# Substitutions in a minibinder against a helicase-related protein

The target, a helicase-related protein from uncultured Gemella sp. (possibly a single domain of it): MHNENKKEKLKDIINSTEGRLIIFYNFNHEKEAIKSCIPKDRPVSYVNGELVDKENYNNADNSITLMQYQAGAKGHNMQKANHLIFYSPTEKCEDYMQSIKRIHRIGQEKPCFYYKLVVQDSIEEDIYKALERGEDYTNELFNTRIRK

The starting 93-residue minibinder: NDPPAYIEADFDNGAPKVTIDRDERGGRIRVKITQRPPDRIGEPFSDSDPSITDTAPPEEMLKFLREAYEKAPPSAKELIAQAIRLVEAIKNR

This is the structural model for those sequences.
Amino acid sequence: MHNENKKEKLKDIINSTEGRLIIFYNFNHEKEAIKSCIPKDRPVSYVNGELVDKENYNNADNSITLMQYQAGAKGHNMQKANHLIFYSPTEKCEDYMQSIKRIHRIGQEKPCFYYKLVVQDSIEEDIYKALERGEDYTNELFNTRIRK
Amino acid sequence: NDPPAYIEADFDNGAPKVTIDRDERGGRIRVKITQRPPDRIGEPFSDSDPSITDTAPPEEMLKFLREAYEKAPPSAKELIAQAIRLVEAIKNR
Repeated sequence: MHNENKKEKLKDIINSTEGRLIIFYNFNHEKEAIKSCIPKDRPVSYVNGELVDKENYNNADNSITLMQYQAGAKGHNMQKANHLIFYSPTEKCEDYMQSIKRIHRIGQEKPCFYYKLVVQDSIEEDIYKALERGEDYTNELFNTRIRK
Repeated sequence: NDPPAYIEADFDNGAPKVTIDRDERGGRIRVKITQRPPDRIGEPFSDSDPSITDTAPPEEMLKFLREAYEKAPPSAKELIAQAIRLVEAIKNR
């Protein structure tokens, strides 16, 4: 199920940038939603469990790379980009921290911008709060009670 | 109907955060800029961190953001500039 309000916000970010973007996602249905938001004049690359294709990332200054957390958070150097979008949060703090390091690393010469797309009053808010404290998100009543 | 969504943007020097949302009354944008004190850069944002907020139609929001840009410390200027570009993209759609 695609959230049209989240897609609208993604389009706003895409249309406000001319340089390389990295967009992190969790699930294939999110990849399809993200693809539907990309203008035809922005070439696309993919890093996921099925495909590693960085040709457009390497060769086009306006490329957009769709990167799945599980396959892409570690081991890829993406410092040609300085904009990183989290379409949805990962629940694992390690994957979150590693995703930031794809662009914030040795060789980066531009300021880095990070964008969270967040559904209001949803579990995503709780997940990001945990990640910002350096914690994995768990869906336990204890964590919910502590945060209240 | 799909639930509302917002953008929360930050910059890698860590001092400011910007939240951009559409106001429920339509045609208006809500922007909040939160600034960590210098001695807390690297720590999570706190509810007590200083913030400014405005809700306005896009053209008036651009005036707010341009004023914030002029007053901002160097560490915040680039994020506010990106917020301006975001509001310009919203205005032009």

The binder's first strand pairs with a target strand running through Tyr114, Lys116 and Val118. Its N-terminal loop meets target Asn3 to Asn5, and its second helix lies across target Asp12, Ile13, Ser16 and Phe113. Every structure and binding outcome here is computed, and none has been measured.

Each design makes substitutions in the incumbent, the best binder so far, and is compared with it.

## D12V/P44D

Q: Binder Asp12 shares backbone hydrogen bonding with target Cys112, and binder Pro44 grazes target Glu132. Is D12V/P44D predicted to be a better, worse or equivalent binder?

A: Much worse. Val12 keeps the backbone pairing and adds contact with target His104 and Tyr114. However, Asp44 brings negative charge near target Glu132, and binder Asp10 loses its salt bridge to target Lys116. These electrostatic changes may explain the drop.

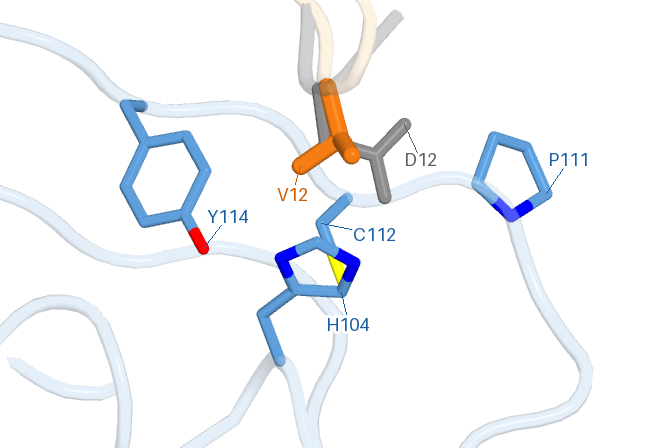
D12V beside target His104, Cys112 and Tyr114, with the old side chain gray, the new one orange and target residues blue. Here and below, any dashes link polar atoms that lie close in one sampled model; some don't hold up in repeat predictions, and the text doesn't count them.

## I7F/R85Q

Q: Binder Ile7 rests on target Lys9 and Ile13, while binder Arg85 skims target Ser16 and Phe113. Any predicted binding penalty from I7F/R85Q?

A: Yes, a large one. Phe7 also reaches target Leu117, and Gln85 settles on target Ser16, but binder Phe11 loses target Pro111 and binder Gln82 no longer packs against target Tyr115. The bulky ring may disturb the surrounding fit.

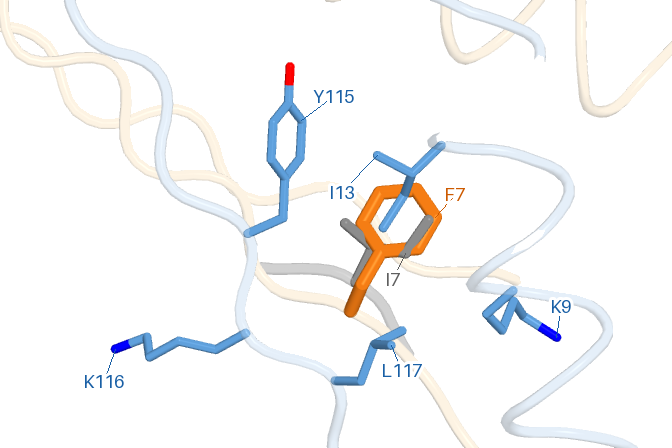
I7F with target Lys9, Ile13 and Leu117.

## P4N/R85Q

Q: Binder Pro4 lies against target Gln120, their backbones hydrogen-bonded, and binder Arg85 is peripheral. Does P4N/R85Q retain, exceed or fall short of the incumbent's predicted binding?

A: It falls short. Asn4 trades packing for side-chain hydrogen bonding to target Gln120, and Gln85 makes little contact. Losing proline's rigidity could matter, but R85Q appears in both this design and the last, so it is also suspect.

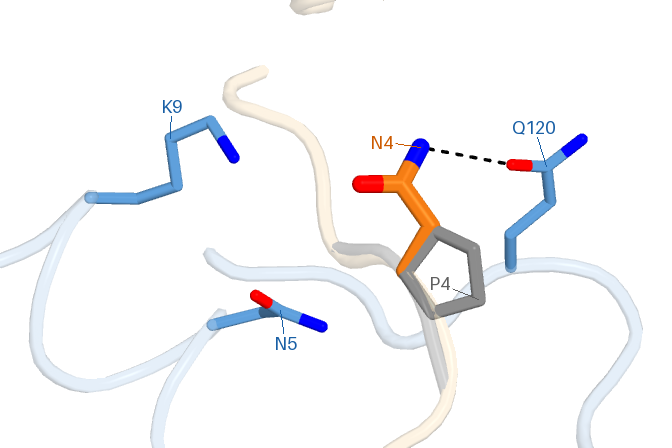
P4N with target Asn5, Lys9 and Gln120.

## A5K/F11V

Q: Binder Ala5 touches target Asn5 and Lys6, and binder Phe11 covers target Pro111 and Phe113. How would A5K/F11V change modelled engagement with the target?

A: It weakens it greatly. The binder shifts, neither new residue holds a stable contact, and binder Asp2 lets go. Lysine may be too long and positive beside target Lys6, and valine too short to replace the ring.

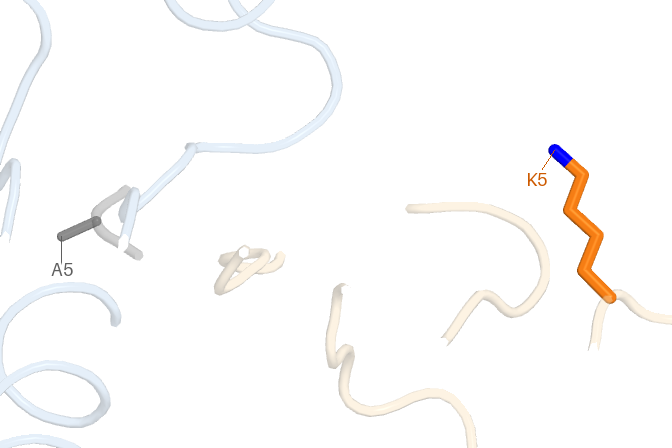
A5K, with the old binder laid onto the new pose and no target residue close enough to draw.

## E78Y/L86Y

Q: Binder Glu78 contacts target Phe113, and binder Leu86 sits on target Asp12, Ile13 and Ser16. True or false: E78Y/L86Y and the incumbent are predicted to bind about equally?

A: False; the variant fares far worse. The prediction finds no reliable binding arrangement. Tyrosine may be too large beneath the helix, but there are no dependable contacts to test that idea.

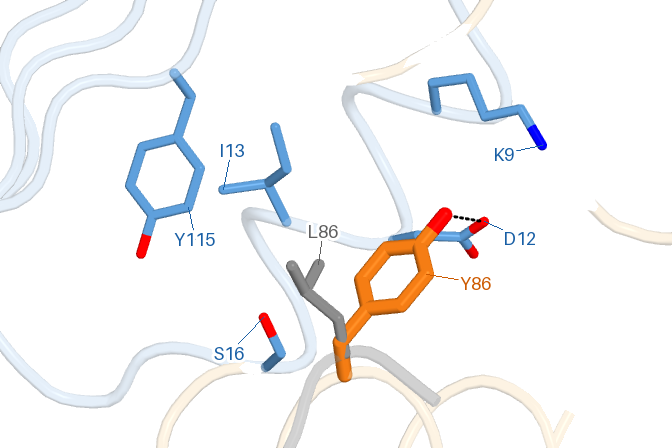
L86Y with target Asp12, Ile13 and Ser16.

## A9L/D10E

Q: Binder Ala9 touches target Tyr115. Binder Asp10 pairs with the backbone of target Tyr114 and forms a salt bridge with target Lys116. Would A9L/D10E make a poorer predicted binder?

A: No, a better one, which becomes the incumbent. Leu9 spans target Phe113 and Tyr115, plausibly burying more of this aromatic patch. Glu10 preserves both the pairing and the salt bridge, despite nearing target Glu132. The two contributions are not separated.

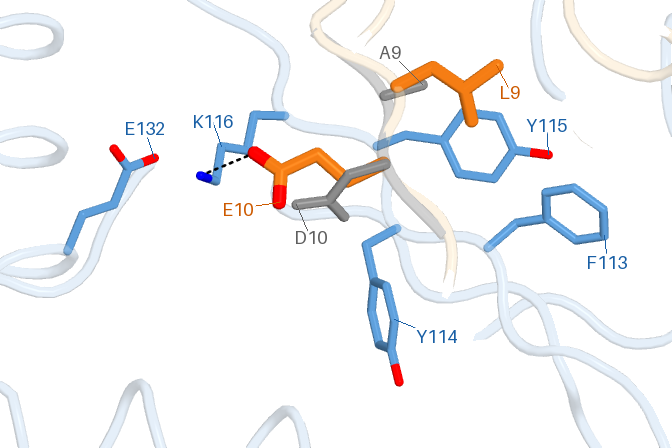
A9L/D10E with target Phe113, Tyr114, Tyr115, Lys116 and Glu132.

## E10D/D12L

Q: Binder Glu10 bridges to target Lys116, and binder Asp12 now hydrogen-bonds to target Cys112 and Tyr114. Is E10D/D12L predicted to be better, worse or equivalent?

A: Equivalent, so the incumbent stays. Asp10 lacks the salt bridge, which binder Glu8 takes up. Leu12 exchanges hydrogen bonds for packing on target Ile100 and Tyr114. Gains and losses may cancel.

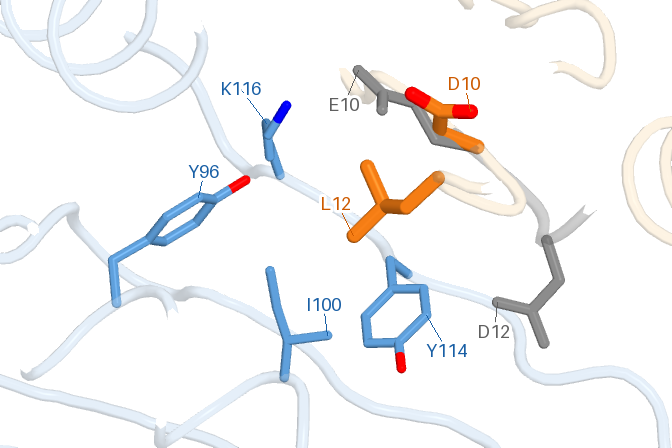
E10D/D12L with target Ile100, Tyr114 and Lys116, the old binder laid onto the new pose.

## D2L/I7E

Q: Binder Asp2 touches target Asn3 and hydrogen-bonds to target Glu4 and Asn5. Binder Ile7 lies on target Lys9 and Ile13. Any predicted penalty from D2L/I7E?

A: Yes, a heavy one. Leu2 loses those bonds and touches only target Met1. Glu7 keeps the same neighbours but puts a charge against nonpolar target Ile13 and near acidic target Asp12. Either mismatch could be costly.

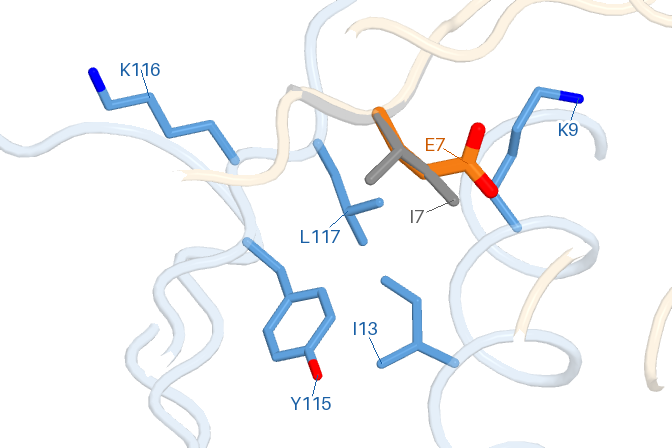
I7E with target Lys9, Ile13 and Tyr115.

## F11M/D12S

Q: Binder Phe11 covers target Pro111, Cys112 and Phe113, and binder Asp12 bonds to target Cys112 and Tyr114. Does F11M/D12S retain, exceed or fall short of the incumbent's predicted binding?

A: It exceeds it and becomes the incumbent, carrying A9L/D10E along. Met11 still covers target Pro111 and Phe113. Ser12 keeps the backbone pairing with target Cys112 and touches target His104. A flexible nonpolar chain beside a small neutral one may fit better, though the contacts show no obvious gain.

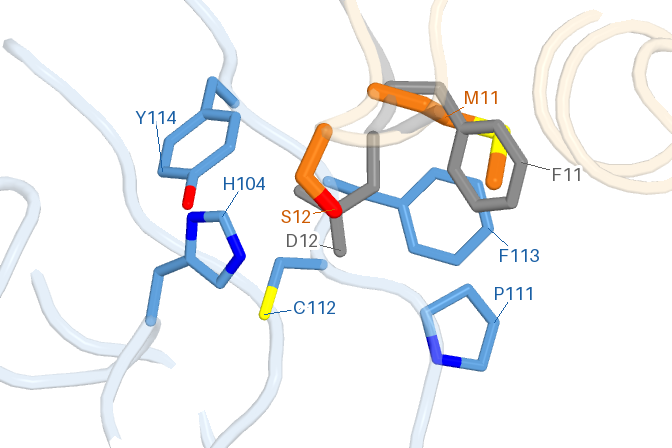
F11M/D12S with target His104, Pro111, Cys112 and Phe113.

## D2S/D21E

Q: Binder Asp2 hydrogen-bonds to target Glu4 and Asn5, while binder Asp21 only brushes target Lys9 and Gln120. How would D2S/D21E change modelled engagement?

A: It leaves it about the same, and neither substitution is kept. Ser2 preserves the hydrogen bonds that leucine lost, suggesting that a small polar group suffices without a charge. Glu21 remains marginal.

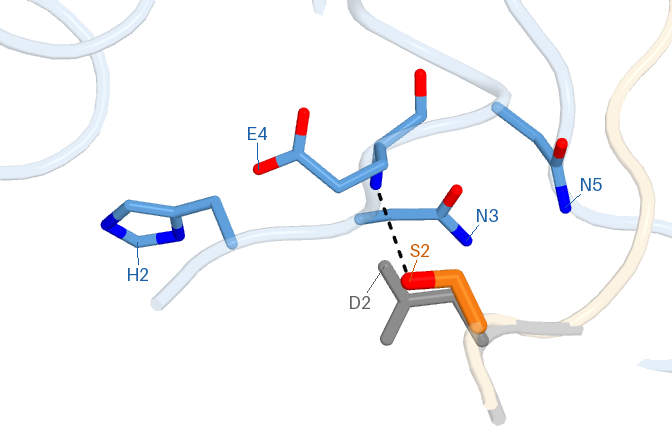
D2S with target Asn3, Glu4 and Asn5.

## P74E/L79N

Q: Binder Pro74 has no lasting target contact, and binder Leu79 now just skims target Phe113. True or false: P74E/L79N and the incumbent are predicted to bind about equally?

A: True, and the incumbent stands. Glu74 stays clear of the target, and Asn79 is as peripheral as the leucine. This end of the helix probably contributes little.

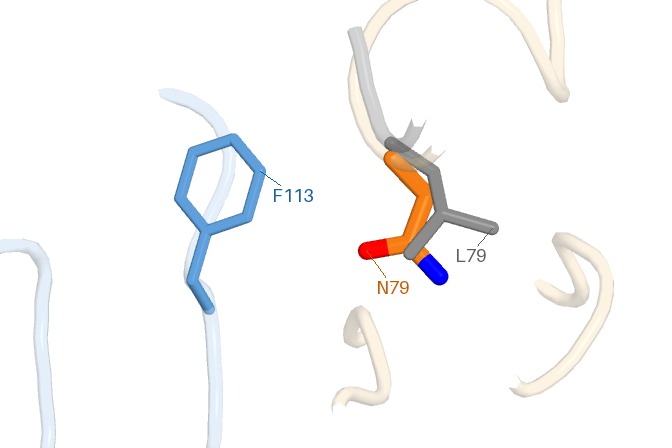
L79N with target Phe113.

## D2S/D47E

Q: Binder Asp2 holds target Glu4 and Asn5, and binder Asp47 forms a salt bridge with target Lys129. Would D2S/D47E make a poorer predicted binder?

A: No, one about as good, which is not adopted. Ser2 again keeps the hydrogen bonds, and Glu47 keeps the salt bridge. The loop apparently accommodates either length of acid.

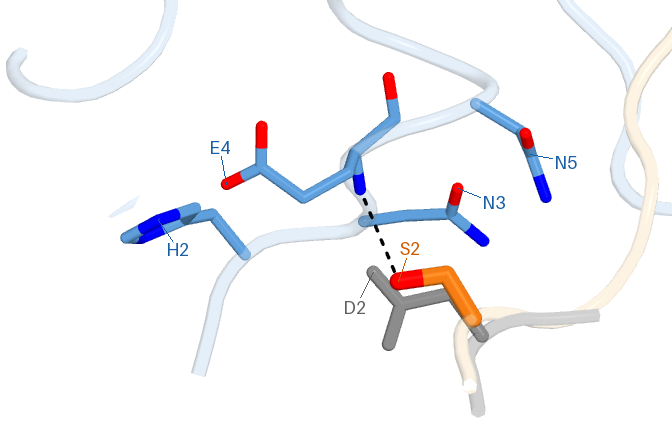
D2S with target His2, Asn3, Glu4 and Asn5.

## R85Y/L86A

Q: Binder Arg85 grazes target Ser16, and binder Leu86 sits on target Ile13 and Ser16. Is R85Y/L86A predicted to be better, worse or equivalent?

A: Worse. Tyr85 rests on target Ser16, but Ala86 no longer reaches target Ile13, and binder Asp47 loses its salt bridge. Shrinking the leucine probably removes useful nonpolar packing, although replacing Arg85 may also contribute.

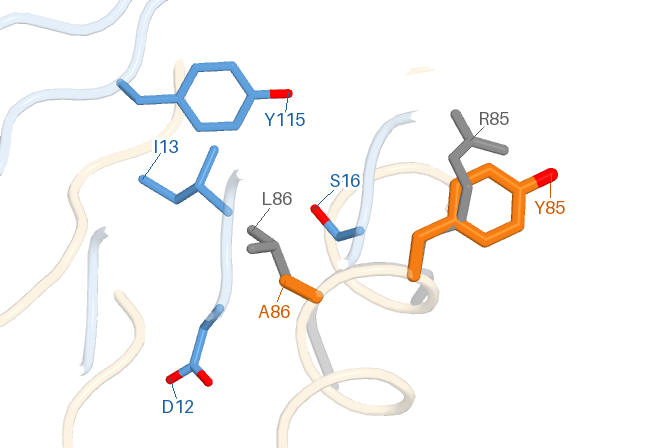
R85Y/L86A with target Asp12, Ile13 and Ser16.

## E10M/E78N

Q: Binder Glu10 pairs with target Tyr114 and sits between target Lys116 and Glu132. Binder Glu78 now barely reaches target Phe113. Any predicted penalty from E10M/E78N?

A: None, and no bonus either, so the incumbent remains. Met10 keeps the backbone pairing but loses both attraction and repulsion, and binder Glu8 again takes over target Lys116. Asn78 contacts target Pro111 and Phe113. The charge at position 10 seems replaceable.

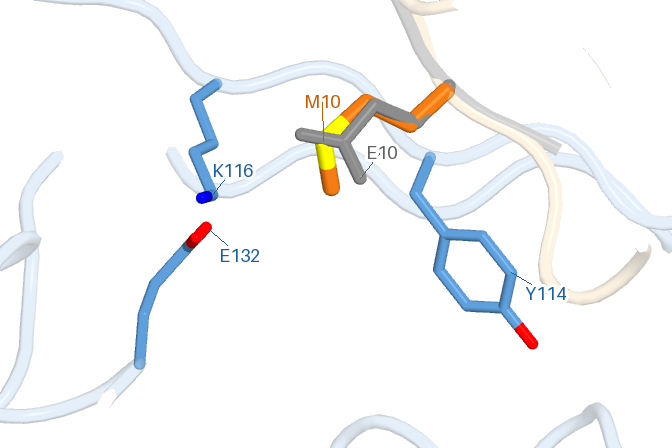
E10M with target Tyr114, Lys116 and Glu132.

## M11Y/I90R

Q: Binder Met11 covers target Pro111 and Phe113, and binder Ile90 leans on target Asp12. Does M11Y/I90R retain, exceed or fall short of the incumbent's predicted binding?

A: It falls far short, with no trustworthy placement on the target and so no contacts to explain why. Phenylalanine was accommodated at position 11, so a ring alone seems an unlikely cause. Tyrosine's hydroxyl or the arginine could be responsible.

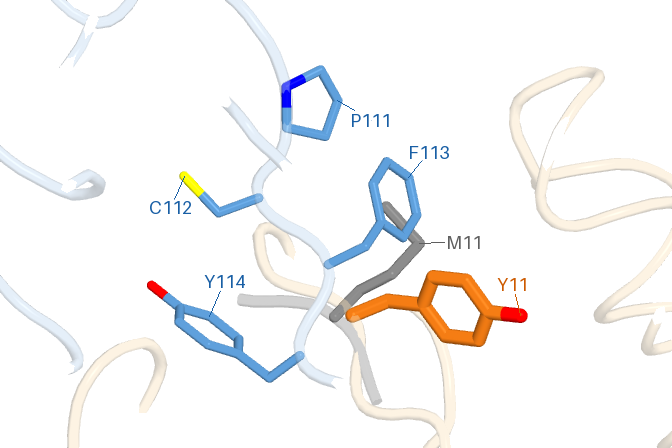
M11Y with target Pro111, Cys112 and Phe113.

## E8W/R22K

Q: Binder Glu8 pairs with the backbone of target Lys116, near target Glu132. Binder Arg22 forms a salt bridge with target Glu8, near target Lys9. How would E8W/R22K change modelled engagement?

A: It leaves it essentially unchanged, and the incumbent holds. Trp8 keeps the pairing and lies across target Lys116 and Glu132, while Lys22 maintains the salt bridge. The ring's charged surroundings may offer little hydrophobic reward.

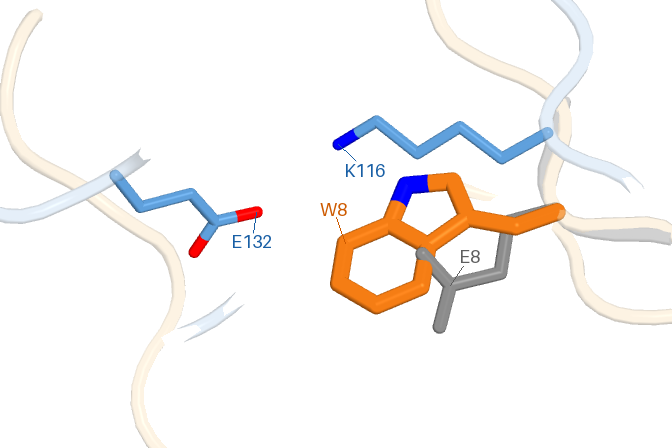
E8W with target Lys116 and Glu132.

## A5S/I90R

Q: Binder Ala5 touches target Asn5 and Lys6, and binder Ile90 rests against target Asp12. True or false: A5S/I90R and the incumbent are predicted to bind about equally?

A: False; the variant is far worse. Ser5 keeps alanine's neighbours, but the binder moves and Arg90 finds no stable partner, even in acidic target Asp12. Binder Glu10 loses its salt bridge, and binder Met11 leaves target Pro111. Both I90R designs fall sharply, which suggests, without proving, that isoleucine helps seat the helix.

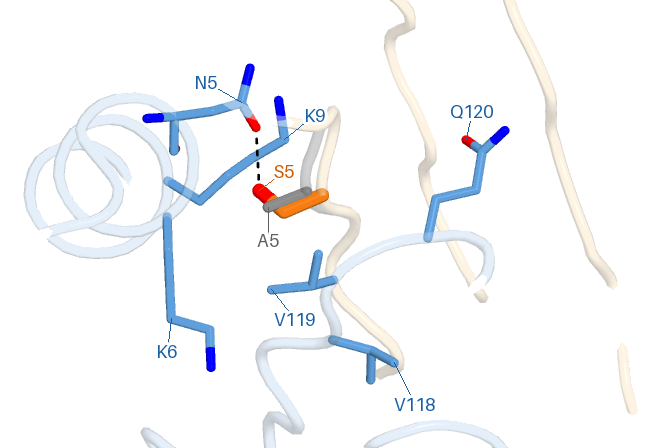
A5S with target Asn5, Lys6 and Lys9.

## The final design

The best design carries A9L/D10E/F11M/D12S. It is predicted to bind better than the start, with a confidently modelled interface.

Its sequence: NDPPAYIELEMSNGAPKVTIDRDERGGRIRVKITQRPPDRIGEPFSDSDPSITDTAPPEEMLKFLREAYEKAPPSAKELIAQAIRLVEAIKNR

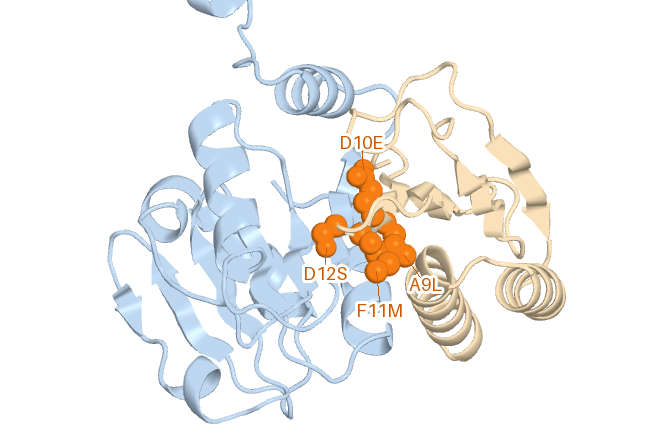
The final complex, with the target pale blue, the binder pale orange and the side chains that differ from the start as orange spheres.

## What this target wants

The predictions favor a binder strand whose positions 6, 8, 10 and 12 pair with the backbone of target Val118, Lys116, Tyr114 and Cys112. Between them, they favor nonpolar side chains: Ile7 against target Ile13, Leu9 over target Phe113 and Tyr115, and Met11 on target Pro111 and Phe113. The best design has serine at 12, while positions 8 and 10 tolerate variety, with an acid at one of them available to target Lys116.

At the binder's N-terminus, the models favor a hydrogen-bonding aspartate or serine at 2, with Pro4 and Ala5 retained. On the helix, they favor keeping Leu86 and Ile90, and probably Arg85. Binder Tyr6 and Gln82, never varied, supply packing and hydrogen bonds. Around the rim, a base at 22 meets target Glu8 and an acid at 47 meets target Lys129.

Designs with lower predicted binding suggest avoiding leucine at 2, lysine at 5, a ring or acid at 7, valine or tyrosine at 11, an acid at 44, a much larger or smaller residue at 86, and arginine at 90. Every substitution was tried with a partner, so each of these warnings is an inference.